# A nanobody against a Selenastraceae prefoldin subunit

Target, a prefoldin subunit from Selenastraceae (possibly a single domain of it): MAQPGPDKDTQTLLELRNKLEMSSSYLAMVQQQQRRNAVNTRRAQLTLDELQALPESAPMFKIVGKAYFFSPKPELVEGLSSDVQAGRDAAGELLKQHERAEKALRDVQTEITEVVKGSPAAAAAFQKALAGA

Starting nanobody (VHH): EVQLQESGGGLVQAGGSLRLSCAASGSISNALSLGWYRQAPGKQREVVAVILIGDVIYYVDSVKGRFTISRDNAKNTVYLQMNSLKPEDTAVYYCNVVRFGFGLVNEWGKGTLVTVSS

Folding the sequences together gives this model.
């Protein structure tokens, strides 16, 4: 019978270190996406609020490259409203991704903690796996 | 980004004591690993003492019973109390933290020299 021992714990800890690294990176990426989405959605909402306060007769232009193009208020309002809704839908999906990423990270941390607490050899192996950078 | 600043190194006679401090520019309370390494001239850097996830403390065998690691999360500081120093403890001592960022982030201090004379 193969003996479970330091070699198995070392392989387990290397796998868990890799999962930890991947999970940490993914969580950070989701958080960055959440911040970008929130900024873009807020900008669209503020633009929409300002546009709707203007009279219907006000000439309205949008910048395309270096040029100004006349754009009817109803088309601008519809586009901005769609952008706000897309941002809200994305925020909902990103929140789900964030919650899943947090849980995955905590689960890996718990696994590592149990292995590390299990023996001085496991603690030494984990320390070496982290210091390999 | 966390910057680490070691202090407390110096010249001490064998049998003496020193206390090293490492001040971090940010929170260390959620570190995966936090502690001390040392490098003697011409040798590879080696672990001395670390506080691992779950508050598991690891010491290299050569310092067990002589060195004590501790931390103060409110001050973002980790300490190494070094007692019964021996000439073979002579090295540059480095503070290290491993924490989350984009992946795992490994931060090192610049080191503080400890010289133990006979």

The site is helical and draws on two stretches of the target. One runs from L20 to A28 and faces mainly the binder's CDR3. The other runs from L105 toward the C-terminus and meets CDR2, parts of CDR3 and two framework residues. Numbering is sequential along each chain and follows no antibody scheme.

All structures here are computed, and every verdict on binding is a prediction drawn from a modelled interface, with nothing measured. Each mutant is built on the working design, the best so far, and compared with it.

## CDR3 and CDR2 across the two stretches

G103T changes a CDR3 glycine whose backbone hydrogen-bonds to target S24 and S25. Versus the working design, this mutant is probably the weaker binder, and it is dropped. The model cannot place it on the target with confidence. A plausible reason is that the loop needs glycine's small size or backbone freedom to lie this close to the helix.

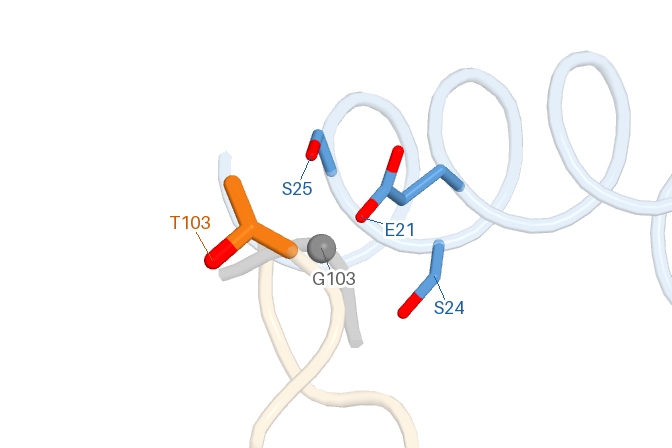
G103T laid onto the earlier design's pose near target E21, S24 and S25, with the old side chain gray, the new one orange and target residues blue. These views use one predicted model apiece and draw its polar contacts as dashes; only those that persist from model to model count as bonds in the text.

I57P+F100H changes CDR2's I57, which has no consistent contact with the target, and CDR3's F100, which rests against target L20, S24, L105 and Q109. With both mutations, engagement will likely be enhanced, and this becomes the working design. P57 also stays off the target, H100 keeps only L105, and binder L52 picks up target V116. Proline may stiffen CDR2, or histidine may suit its partly polar surroundings, but neither mutation can be credited alone.

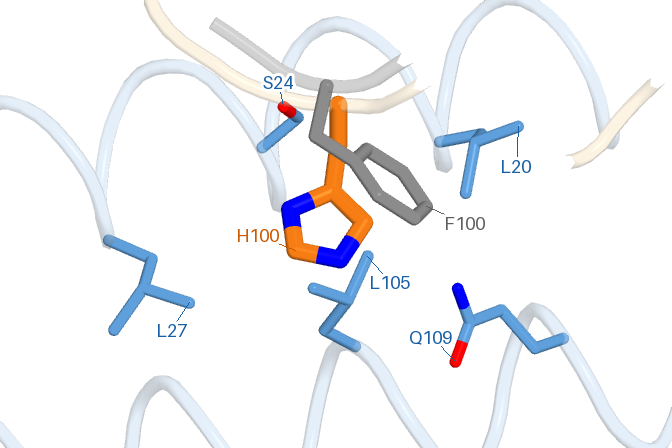
F100H with target L20, S24, L105 and Q109.

Y58E replaces a CDR2 tyrosine lying against target A124 and Q127. It is predicted to weaken binding greatly, so Y58 stays. No reliable bound arrangement emerges. Glutamate probably fails because it trades a broad ring for a charge that neither target residue can neutralize.

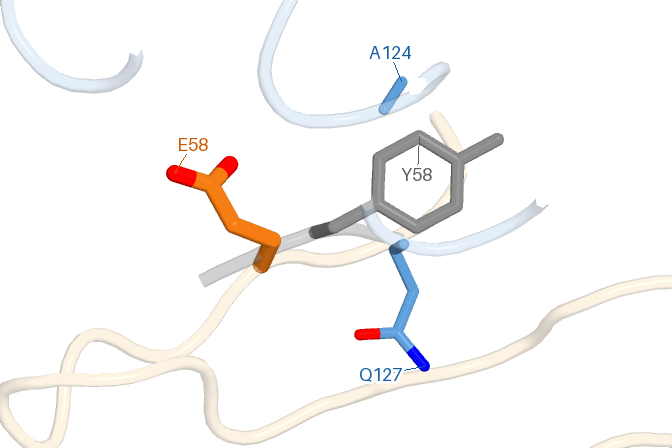
Y58E with target A124 and Q127.

V56T alters the CDR2 valine that meets target V116 and K117. Predicted binding goes down, and the valine is kept. T56 has no lasting contact, and binder L52 loses target V116, A123 and F126, although binder I53 gains target I112 and binder F102 gains target M29. Threonine is nearly valine's shape, so the likely problem is a hydroxyl where V116 and the hydrocarbon stem of K117 favor a methyl.

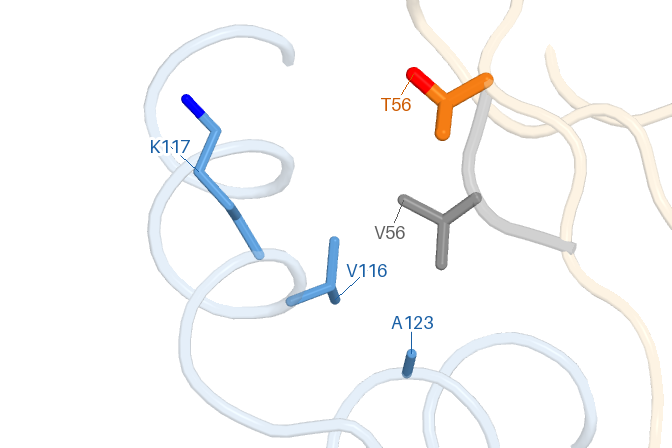
V56T with target V116, K117 and A123.

## CDR1 and CDR3 near target L130 and L20

S33M lengthens a CDR1 serine that only grazes target Q127 and L130. The target is expected to be held about equally tightly, and the mutation is not adopted. M33 settles against both residues and binder N106 gains a hydrogen bond to the backbone of target A133, while binder L52 loses target F126. The gains and the loss may cancel.

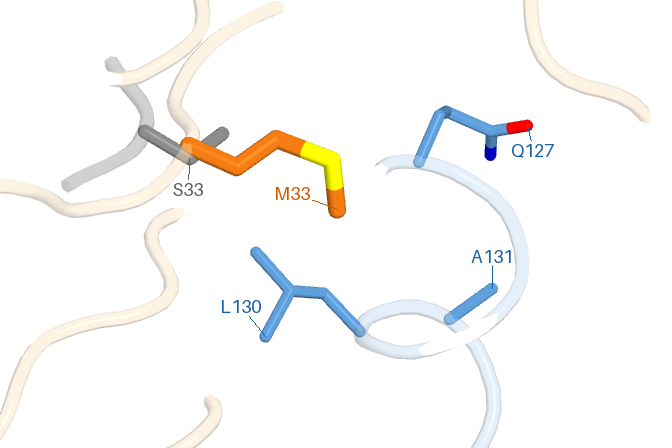
S33M with target Q127, L130 and A131.

L104N swaps out a CDR3 leucine that contacts target R17, L20 and E21. This mutant is probably a far weaker binder than the working design, which keeps L104. Its position on the target is uncertain in the model. Leucine presumably covers L20 and the nonpolar stems of the two charged residues, a job that a short polar amide does poorly.

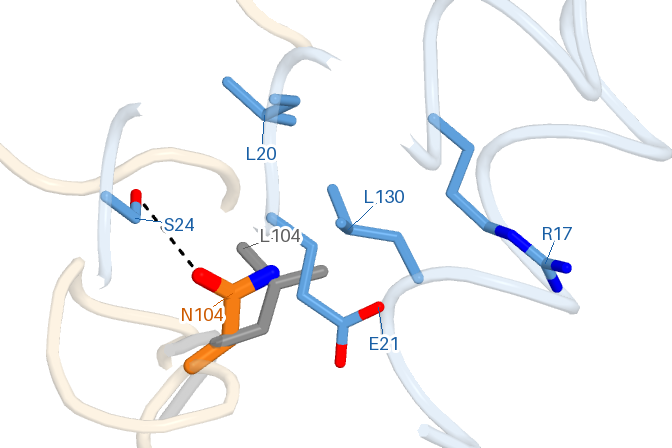
L104N with target R17, L20, E21 and S24.

H100T replaces the CDR3 histidine, whose one contact is target L105. If the binder takes it on, engagement will likely be enhanced, and T100 enters the working design. The threonine sits against target S24 in place of L105, and binder L52 loses target F126. Threonine may fit more comfortably beside the serine, but the contacts do not explain the gain.

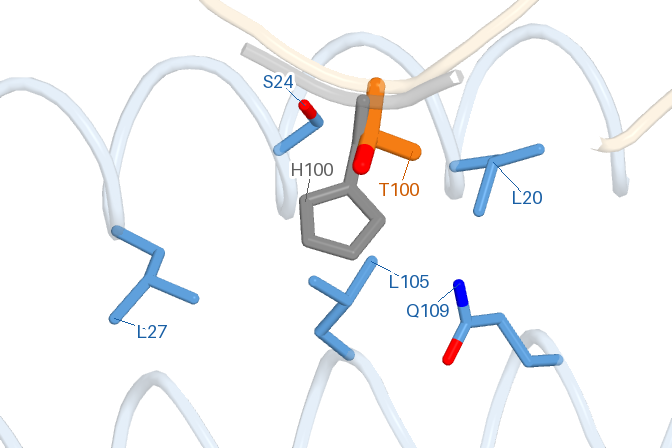
H100T with target L20, S24, L105 and Q109.

## CDR2 along target Q109 to Q127

I53M changes a CDR2 isoleucine that touches target Q109 and F126. It leaves predicted binding essentially unchanged, so I53 remains. M53 keeps both contacts and reaches target I112 and T113. Binder D55 also forms a salt bridge with target K117, and binder F102 reaches target Q32. The cost of ordering a flexible methionine may offset the extra contact.

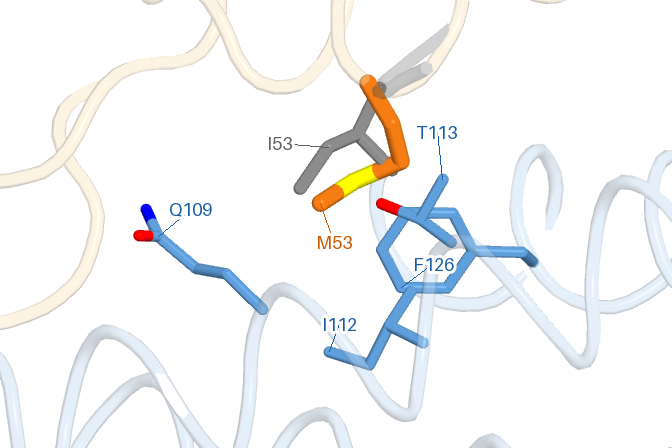
I53M with target Q109, I112, T113 and F126.

Y58I+L104G removes both the tyrosine against target A124 and Q127 and the leucine against target R17, L20 and E21. Predicted binding goes down, and neither mutation is carried forward. I58 shifts to A123 and Q127, while G104 makes no persistent contact. Binder I53 loses target F126, and binder T100 and G101 both let go of target S24. Without the leucine, CDR3 may be less well seated, though the two mutations' effects cannot be separated.

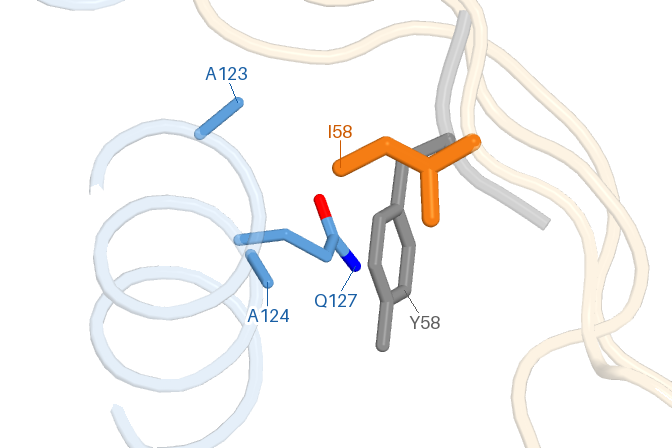
Y58I with target A123, A124 and Q127.

L52F+Y58L moves an aromatic ring within CDR2, where L52 contacts target V116, A123 and Q127, and Y58 contacts A124 and Q127. Should the pair be adopted, the target is expected to be held more weakly, so it is set aside. F52 adds target F126, while L58 gives up Q127 and lies on A123 and A124. Binder S33 and V50 gain Q127, and binder N106 hydrogen-bonds to the backbone of target A131, but binder V47 loses Q127 and binder I53 loses F126. The mutations may disturb a close fit around Q127, with neither singled out as the cause.

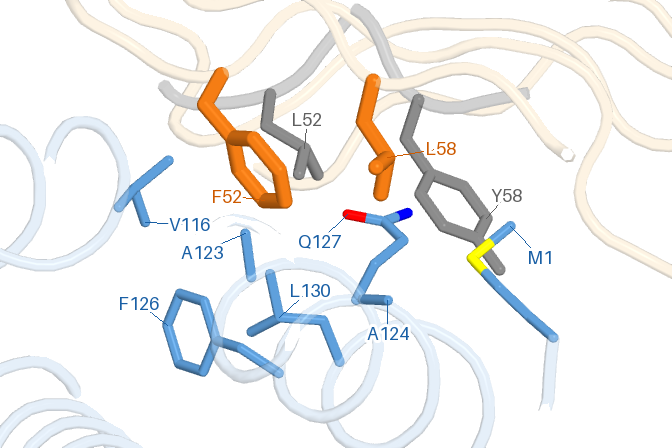
L52F+Y58L with target V116, A123, A124, F126 and Q127.

## CDR1 and CDR3 from target L130 to the S24 helix

V98I adds one carbon to a CDR3 valine that now only brushes target L130. Versus the working design, the mutant is probably an equally good binder, and V98 is retained. I98 makes fuller contact with L130, but this small nonpolar addition seems to matter little.

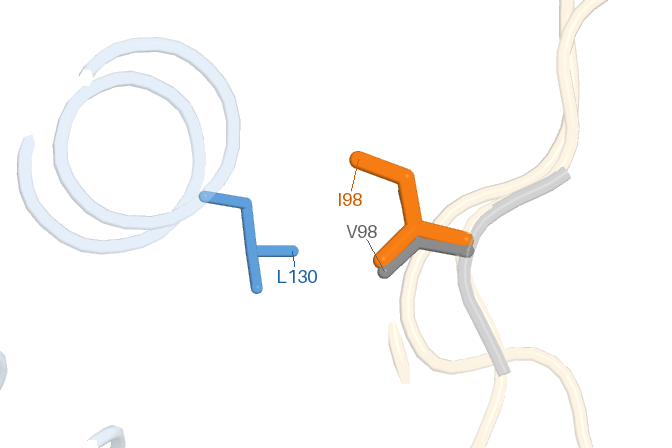
V98I with target L130.

L32I moves the branch point of a CDR1 leucine that spans target L20 and L130. Engagement with the target will likely be enhanced, and the mutation joins the working design. I32 keeps both contacts and adds target F126, while binder F102 gains target Q32. Isoleucine's shape probably fits better into this hydrophobic cluster, where the two target stretches meet.

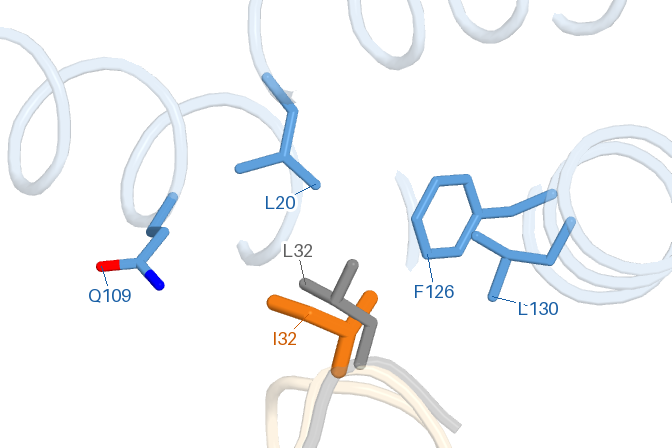
L32I with target L20, F126 and L130.

T100R+F102G changes two CDR3 residues: T100, against target S24 and L105, and F102, against target A28, M29 and Q32. The pair is predicted to weaken binding and is discarded. R100 keeps the threonine's contacts, but G102 only skims target S24, S25 and A28, and binder G101 loses its backbone hydrogen bond to S24. Losing the ring's cover over the helix is a plausible cause, although the arginine may contribute too.

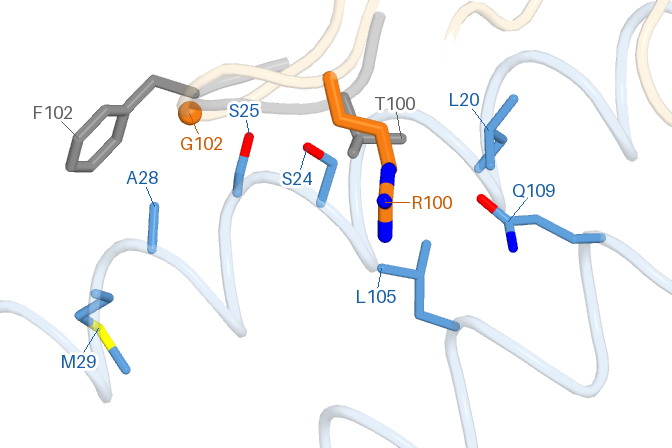
T100R+F102G with target S24, A28, M29 and L105.

L104N is tried on the current working design, where the leucine contacts target L20 and E21. Predicted binding goes down sharply, and L104 again stays. N104 makes only glancing contact with target E21 and S24. Binder G101 and G103 both lose their backbone hydrogen bonds to S24, and binder F102 loses target M29. This suggests that the leucine helps hold the whole loop tip against the helix.

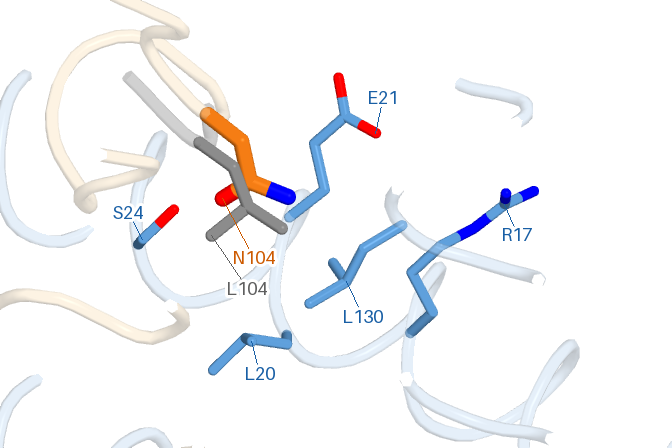
L104N with target L20, E21 and S24.

S33A removes the hydroxyl from the CDR1 serine at the fringe of target Q127 and L130. The target should be held about equally tightly in the prediction, and S33 is left in place. A33 keeps just a faint contact with L130. Since methionine also makes little difference, this position appears to contribute little.

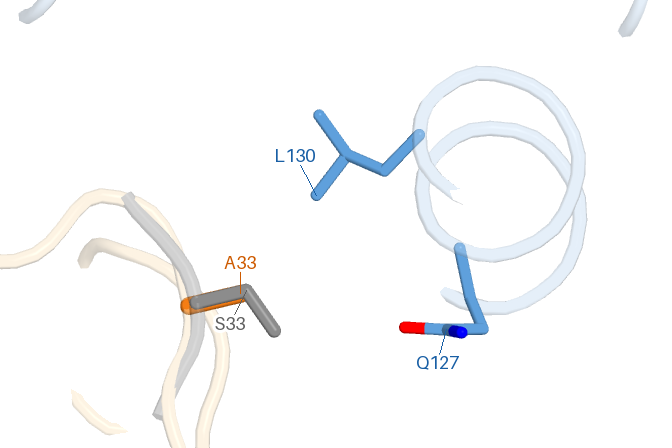
S33A with target Q127 and L130.

T100Y puts a ring in place of the CDR3 threonine that contacts target S24 and L105. The mutant is probably as good a binder as the working design, which keeps T100. Y100 retains both contacts, adds target L20 and Q109, and hydrogen-bonds to Q109. Size alone evidently does not decide this position. Threonine and tyrosine share a hydroxyl, but the contacts do not establish that as the reason they tie.

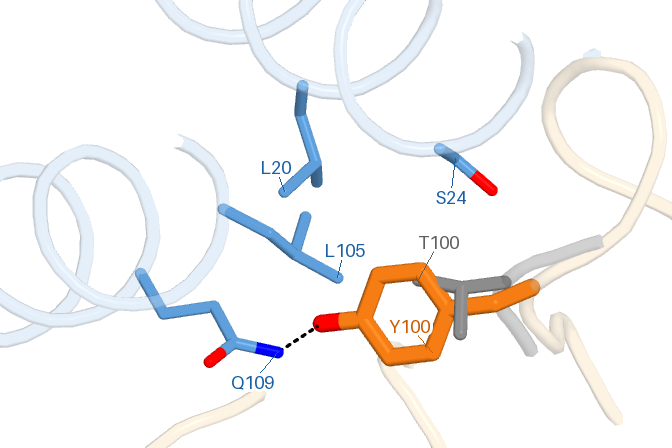
T100Y with target L20, S24, L105 and Q109.

## The whole interface

The best design carries L32I+I57P+F100T. Its interface is modelled with confidence, and it is predicted to bind far better than the starting nanobody.

Final sequence: EVQLQESGGGLVQAGGSLRLSCAASGSISNAISLGWYRQAPGKQREVVAVILIGDVPYYVDSVKGRFTISRDNAKNTVYLQMNSLKPEDTAVYYCNVVRTGFGLVNEWGKGTLVTVSS

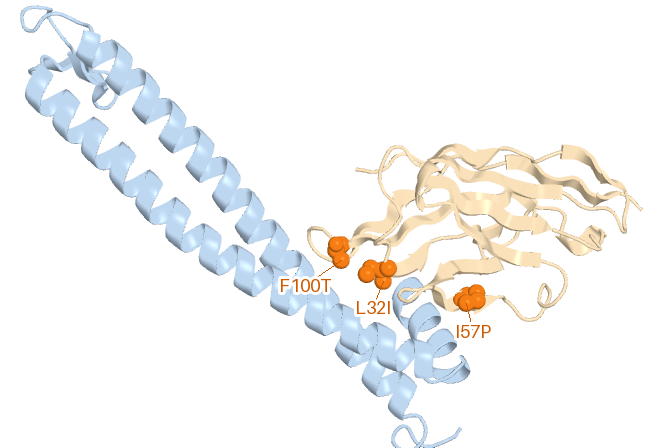
The final complex, with the target pale blue, the binder pale orange and the side chains that differ from the start as orange spheres.

## What this target wants from a binder

On the S24 helix, the predictions favor a close-lying CDR3, with binder G101 and G103 hydrogen-bonding through their backbones and L104 covering target L20 and E21. Binder F102 covers target A28, M29 and Q32, though its removal is tested only in a pair. Threonine or tyrosine serves at position 100. Between the two stretches, isoleucine is preferred to leucine at binder position 32, against target L20, F126 and L130.

On the other stretch, the predictions favor nonpolar L52 and V56 around target V116, and Y58 over target A124 and Q127. Framework Y37 and V47 also meet Q127 but are never varied, and P57 is retained without a separate test. Binder positions 33, 53 and 98 tolerate the mutations tried, and their extra contacts bring no predicted gain.

The changes to avoid, according to the predictions, are asparagine at 104 and glutamate at 58 above all, followed by threonine at 56 or 103.